The nanobody covers a largely helical face of its target, an anti-sigma factor antagonist from Bacillota. Along this face, small glycine, serine and alanine residues lie between charged side chains and hydrophobic patches. Every structure and every change in binding described here comes from computation, with nothing measured at the bench.

The target sequence is MGKMEETGIFEIREDCLLVHMPEEVDHHTTKSIRRLADHYLLDNRVQQIVFDFADTMFMDSSGIGLLSGRNARIACFGGRTIVINANPRIRKLLQIAGLQDQVCIMDEI

The starting nanobody, numbered sequentially along its chain rather than by an antibody scheme, is QVQLVESGGGSVQAGGSLRLSCAASGRTISTFLMAWFRQAPGKERENVAVIRAGSGSTYYAESVKGRFTISRDNAKNTVYLQMNSLKPEDTAVYYCAAVDEEEGDRPGGIVQKYWGQGTQVTVSS

At the outset, the nanobody's framework, CDR1 and CDR2 gather around the target's Cys76 and Phe77, with CDR2 also reaching Leu42. CDR3 lies along the helical stretch from Ser61 to Cys76, extending to Arg34 and Leu99. This design is the first running best, and each variant is built on and compared with the running best of the moment.

Glu101Gln + Val111Asn, both in CDR3, is predicted to be very harmful and is dropped. Glu101 had made a backbone hydrogen bond to the target's Arg73, while Val111 lay over Ser68, Gly69 and Ala72. The variant has no reliable placement on the target. A polar amide may suit that shallow patch poorly, though the lost charge at 101 could also matter.

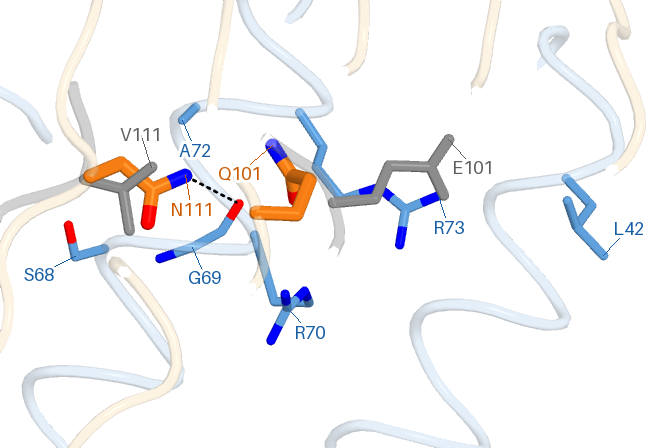
Val111Asn and Glu101Gln near the target's Ser68, Gly69, Ala72 and Arg73, with old side chains gray, new ones orange and target residues blue. Dashes in these pictures mark polar contacts in a single prediction; only those that persist from model to model count as bonds in the text.

With Gly104Leu + Gly109Asn, also in CDR3, computed binding stays about level, so the running best stands. Leu104 finds the target's Gly69 and Arg73 where glycine had no steady partner, and position 109 remains peripheral. The binder's Glu101 trades its backbone bond to Arg73 for a salt bridge, while Val111 and Lys113 each lose some packing. Gains and losses may cancel.

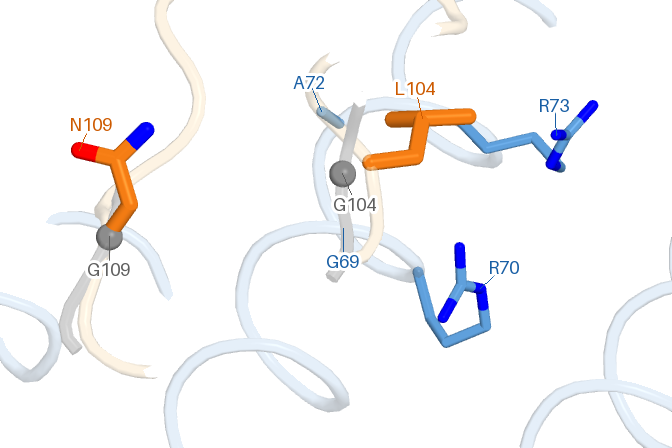
Gly104Leu and Gly109Asn with the target's Gly69, Arg70, Ala72 and Arg73.

Leu33Ala + Val99Pro underperforms badly in silico and is discarded. Leu33 in CDR1 had rested against the target's Cys76 and Phe77, and Val99 in CDR3 against Ala72 and Cys76. No dependable complex emerges. Alanine removes hydrophobic bulk and proline constrains the backbone, so either could undo the fit around Cys76.

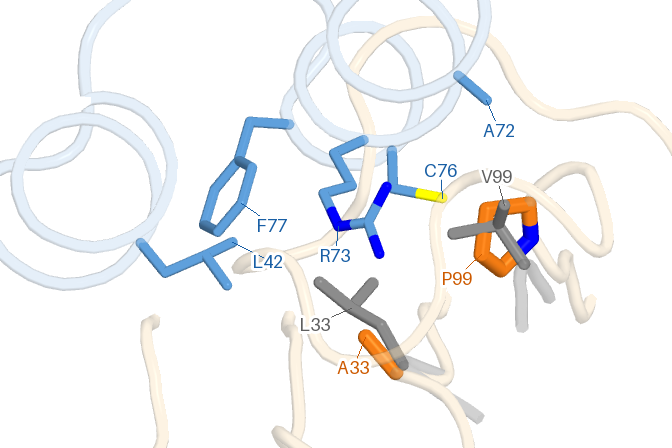
Leu33Ala and Val99Pro, laid onto the earlier design's pose, beside the target's Ala72, Cys76 and Phe77.

Arg52Leu + Gly104Gln is predicted to be harmless, but brings no gain and is not kept. In CDR2, leucine meets the target's Leu42 as arginine did, suggesting that this contact needs no charge. The previously idle position 104 now touches Gly69 and hydrogen-bonds to Arg70, amid mixed gains and losses elsewhere.

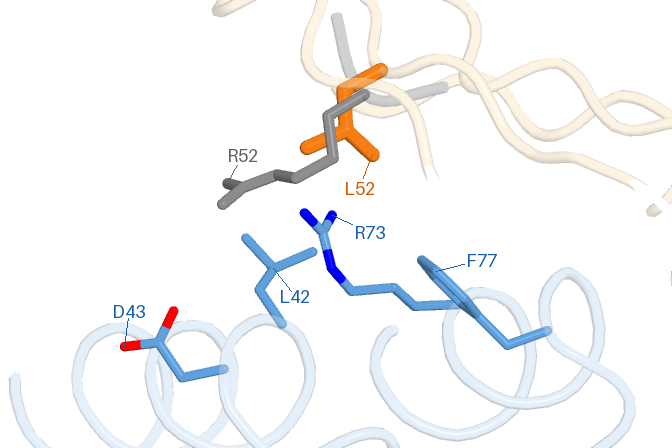
Arg52Leu near the target's Leu42, Asp43 and Phe77.

For Arg52Gln + Gly108Phe, predicted affinity is far lower, and the pair is rejected. Arg52 had touched the target's Leu42, and Gly108 in CDR3 had made a backbone-to-backbone hydrogen bond with Ser61. The variant's position on the target is now uncertain. Since arginine proved replaceable, the large ring at 108 is the likelier culprit, although neither mutation is tested alone.

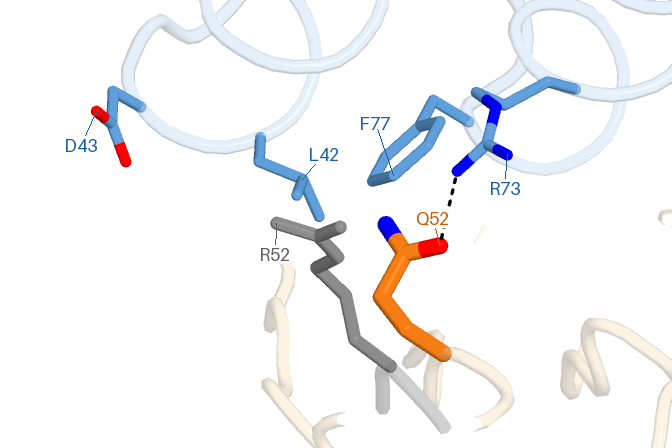
Arg52Gln with the target's Leu42, Asp43, Arg73 and Phe77.

Computed binding goes down with Tyr59Phe + Ile110Val, leaving the running best unchanged. Phe59 in CDR2 keeps the tyrosine's contact with the target's Phe77 and adds Leu42. In CDR3, the shorter Val110 loses Leu99 and only grazes Ser68, and Glu101 loses its backbone bond to Arg73. Reduced hydrophobic reach at 110 is a plausible cause, though the missing hydroxyl at 59 may contribute.

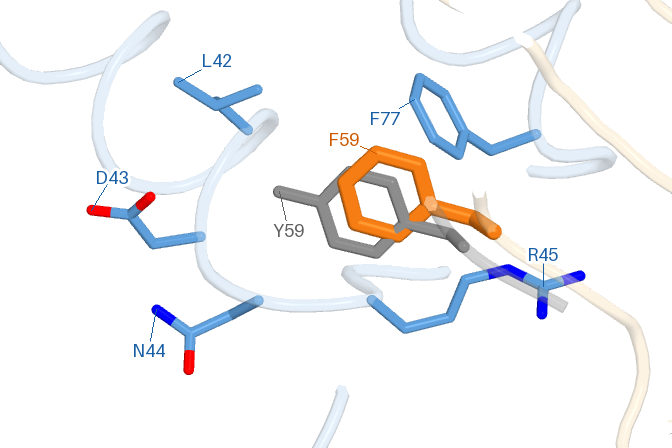
Tyr59Phe beside the target's Leu42 and Phe77.

Leu33Met + Ile110Leu outperforms in silico and becomes the running best. The longer, flexible Met33 retains the target's Cys76 and Phe77 and also reaches Arg73, while Leu110 adds Gly98 to the existing Leu99 contact. Both stay hydrophobic and may simply fit better. The salt bridges rearrange too: the binder's Glu101 and Asp105 pair with Arg73, and Asp105 leaves Arg34 and approaches the like-charged Asp38.

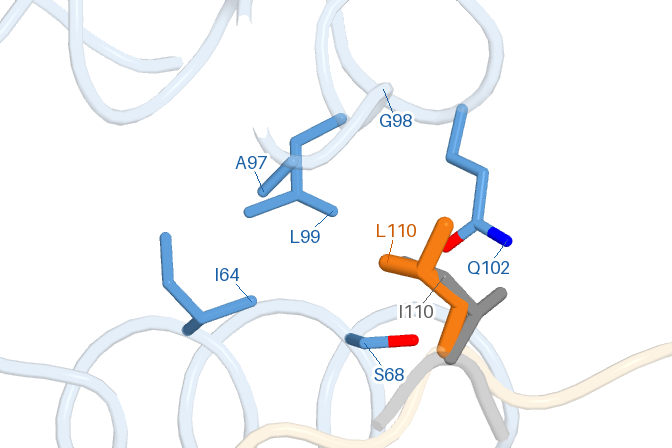
Ile110Leu among the target's Ile64, Gly98, Leu99 and Gln102.

Ser57Lys + Lys113Ile is predicted to be helpful, and both mutations are carried forward. Lys57 in CDR2 just brushes the target's Leu42, where serine had no steady contact. In CDR3, Lys113 had lain against Ala75 and Cys76 and hydrogen-bonded to the Ala75 backbone, whereas isoleucine settles on Ala72, a natural partner for a nonpolar side chain. The binder's Asp105 also returns to Arg34, away from Asp38, and Pro107 regains a contact with Ser61, so the benefit may be partly indirect.

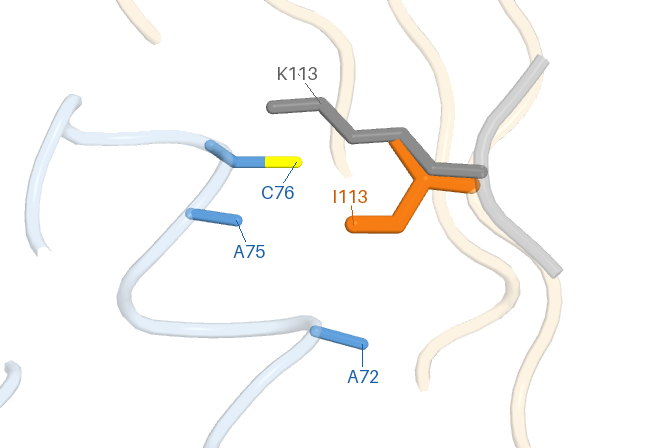
Lys113Ile with the target's Ala72, Ala75 and Cys76.

Glu101Met + Leu110Pro sends computed binding sharply down and is abandoned. Glu101 had bonded to the target's Arg73 through its backbone, and Leu110, in the running best's model, sat loosely near Leu99. The variant cannot be placed with confidence. Proline may distort CDR3, while methionine removes an acid from beside an arginine.

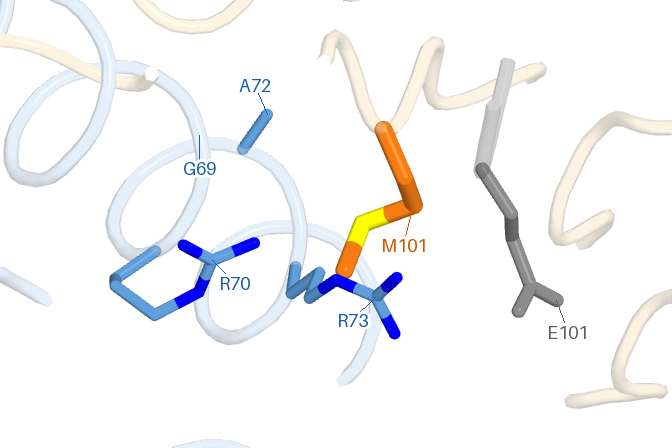
Glu101Met, laid onto the earlier design's pose, near the target's Arg70 and Arg73.

Predicted affinity is higher for Arg52Val + Arg106Asn, which takes over as the running best. Val52 has only a glancing contact with the target's Leu42, less than arginine had, and position 106 in CDR3 skims Gly65 both before and after. The contacts do not explain the gain. Shedding positive charge near an arginine-rich face might help, although the earlier variant with Arg52Leu showed no advantage.

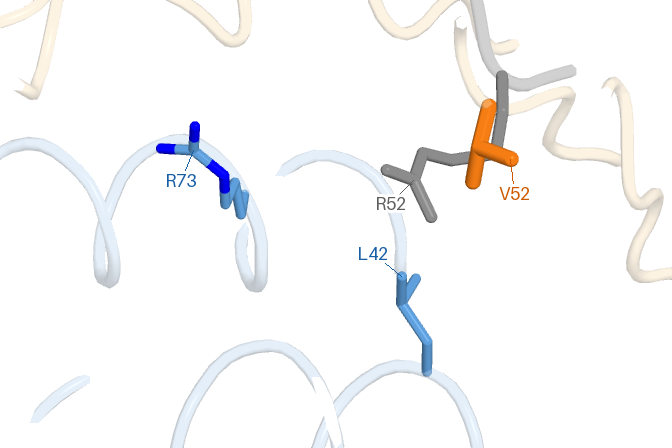
Arg52Val with the target's Leu42 and Arg73.

Glu103Asp + Gly104Asp makes little difference in silico and is not adopted. Position 103 in CDR3 has no steady partner either way. Where glycine had only skimmed the helix, Asp104 forms salt bridges with the target's Arg70 and Arg73, but it also sits near Asp38, whose repulsion may offset them.

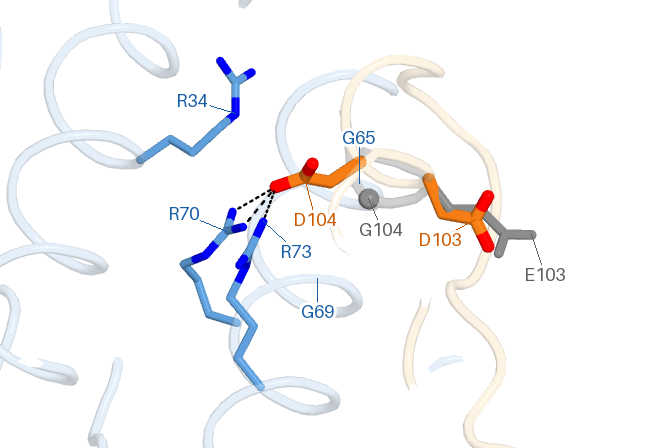
Gly104Asp and Glu103Asp near the target's Arg34, Arg70 and Arg73.

Leu110Phe + Ile113Val underperforms by a wide margin in silico, and the running best stays. Phe110 touches the target's Leu99 and Gln102 as leucine does in the running best, and Val113 still meets Ala72. However, the binder's Met33 loses Arg73, and Val111 loses a backbone hydrogen bond to Gln102. A bulkier ring or a smaller side chain at 113 could unsettle the loop, but these modest contact changes hardly account for so large a drop.

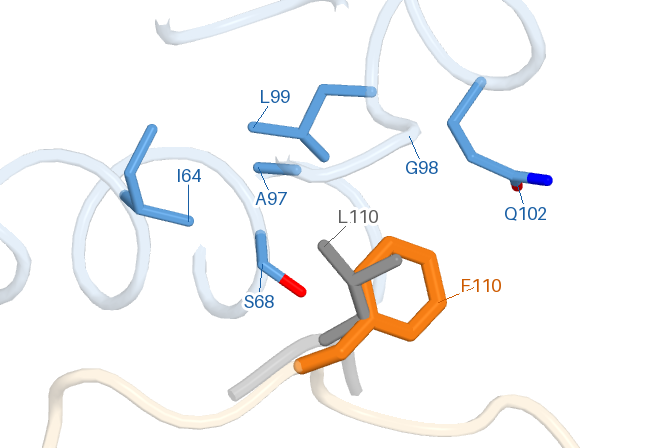
Leu110Phe among the target's Ile64, Leu99 and Gln102.

Ala53Gly + Gly104Asp leaves predicted affinity essentially unchanged and is set aside. Position 53 in CDR2 makes no steady contact with either side chain. Asp104 again bridges to the target's Arg70 and Arg73 while lying close to Asp38, and here it also touches Arg34. The repeat suggests that extra salt bridges earn little in this mixed-charge patch.

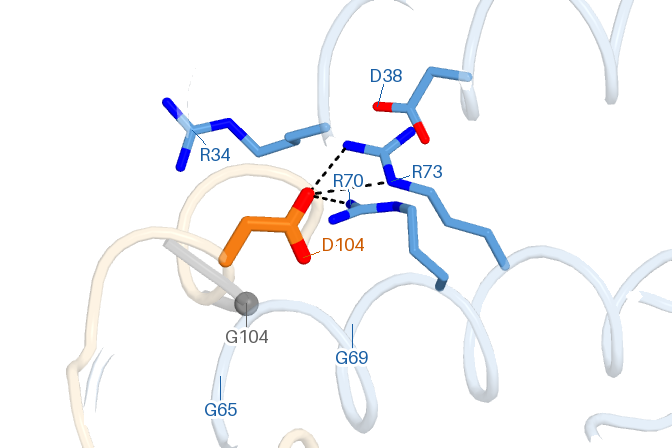
Gly104Asp with the target's Arg34, Asp38, Arg70 and Arg73.

Val99Leu + Gly104Glu is predicted to be harmful and goes no further. Leu99 of the binder adds the target's Arg73 to valine's contacts with Ala72 and Cys76, and Glu104 meets Arg70, Arg73 and Asp38 much as aspartate did. Meanwhile the binder's Ala35 loses Cys76, and the backbone bonds from Glu101 to Arg73 and from Val111 to Gln102 disappear. Given how tolerant 104 has been, crowding by the larger leucine seems the likelier explanation.

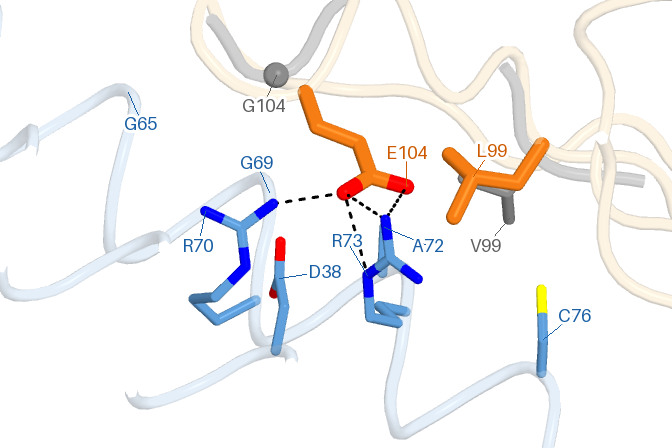
Gly104Glu and Val99Leu near the target's Asp38, Arg70, Ala72, Arg73 and Cys76.

Computed binding holds roughly steady with Pro107Arg + Gly108Leu, which is not carried forward. At 107 in CDR3, arginine gives up proline's contact with the target's Ser61, and Leu108 leans on that serine in place of glycine's backbone hydrogen bond. Neither glycine nor its bond appears essential, so any trouble with phenylalanine here was probably specific to that side chain or that earlier design.

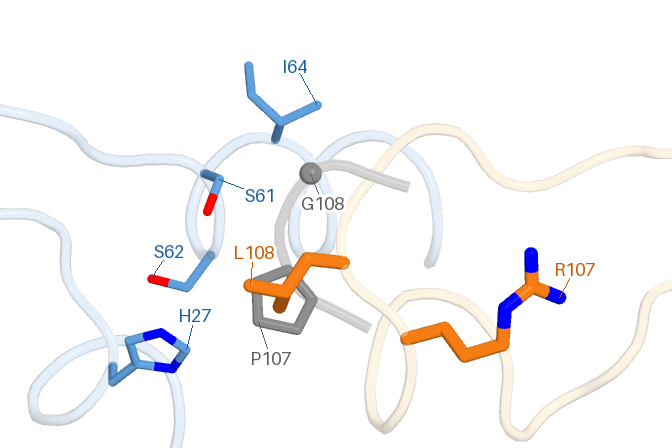
Gly108Leu and Pro107Arg near the target's Ser61, Ser62 and Ile64.

Tyr59Trp + Asp105Leu lowers predicted affinity and is not retained. In the running best, Tyr59 touches the target's Leu42 and Phe77 and hydrogen-bonds to the Leu42 backbone, but tryptophan keeps only Phe77. Leu105 loses aspartate's salt bridge to Arg34 and finds no replacement, and Val111 loses its bond to Gln102. Both mutations remove polar interactions, so either could be responsible.

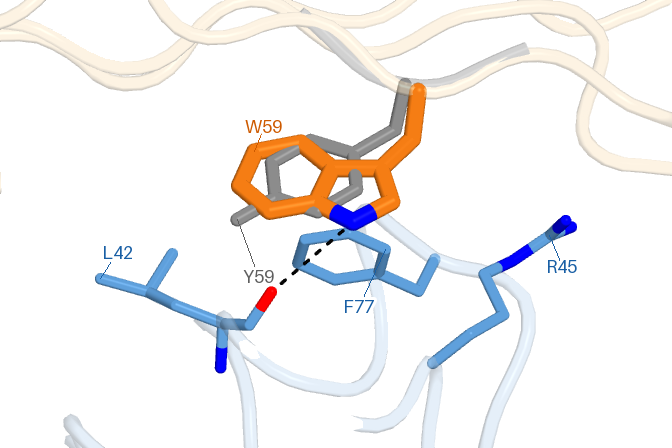
Tyr59Trp with the target's Leu42, Arg45 and Phe77.

The best design overall carries Leu33Met + Arg52Val + Ser57Lys + Arg106Asn + Ile110Leu + Lys113Ile. Its predicted binding is far better than that of the starting nanobody, and its interface is modelled with confidence.

Its sequence is QVQLVESGGGSVQAGGSLRLSCAASGRTISTFMMAWFRQAPGKERENVAVIVAGSGKTYYAESVKGRFTISRDNAKNTVYLQMNSLKPEDTAVYYCAAVDEEEGDNPGGLVQIYWGQGTQVTVSS

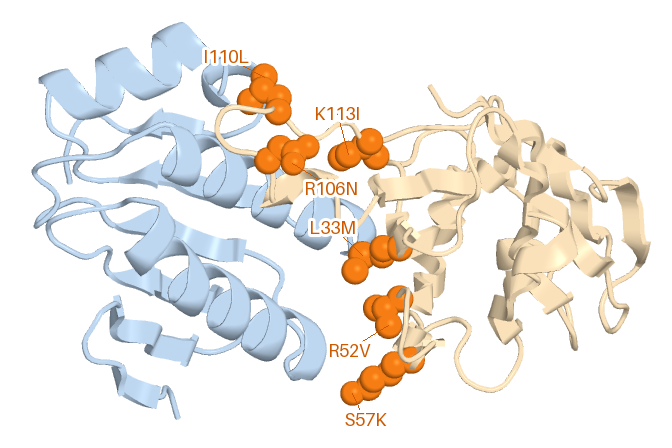
The whole final complex, with the target pale blue, the binder pale orange and the side chains that differ from the start as orange spheres.

For this target, the predictions favor a close, mostly hydrophobic fit around Cys76 and Phe77, supplied by the binder's Met33, Ala35, Phe37, Val50, Tyr59 and Val99, with Asn47 hydrogen-bonding to the Cys76 backbone. They favor medium-sized aliphatic side chains along CDR3: leucine at 110 against the target's Leu99 and Gln102, valine at 111 over Ser68, Gly69 and Ala72, and isoleucine at 113 on Ala72. The polar contacts worth preserving appear to be binder Asp105 with Arg34, Tyr59 with the Leu42 backbone, and the backbones of Glu101 and Val111 with Arg73 and with Ser68 and Gln102, respectively.

Binder positions 52 and 106 need no arginine, and added contacts from 104 bring no predicted gain. The computed results argue against proline at 99 or 110, phenylalanine at 108 or 110, a larger side chain at 99, smaller ones at 33, 110 or 113, and a polar one at 111. They also favor leaving Tyr59, Glu101 and Asp105 in place. Because all mutations came in pairs, each preference for a single position remains an inference.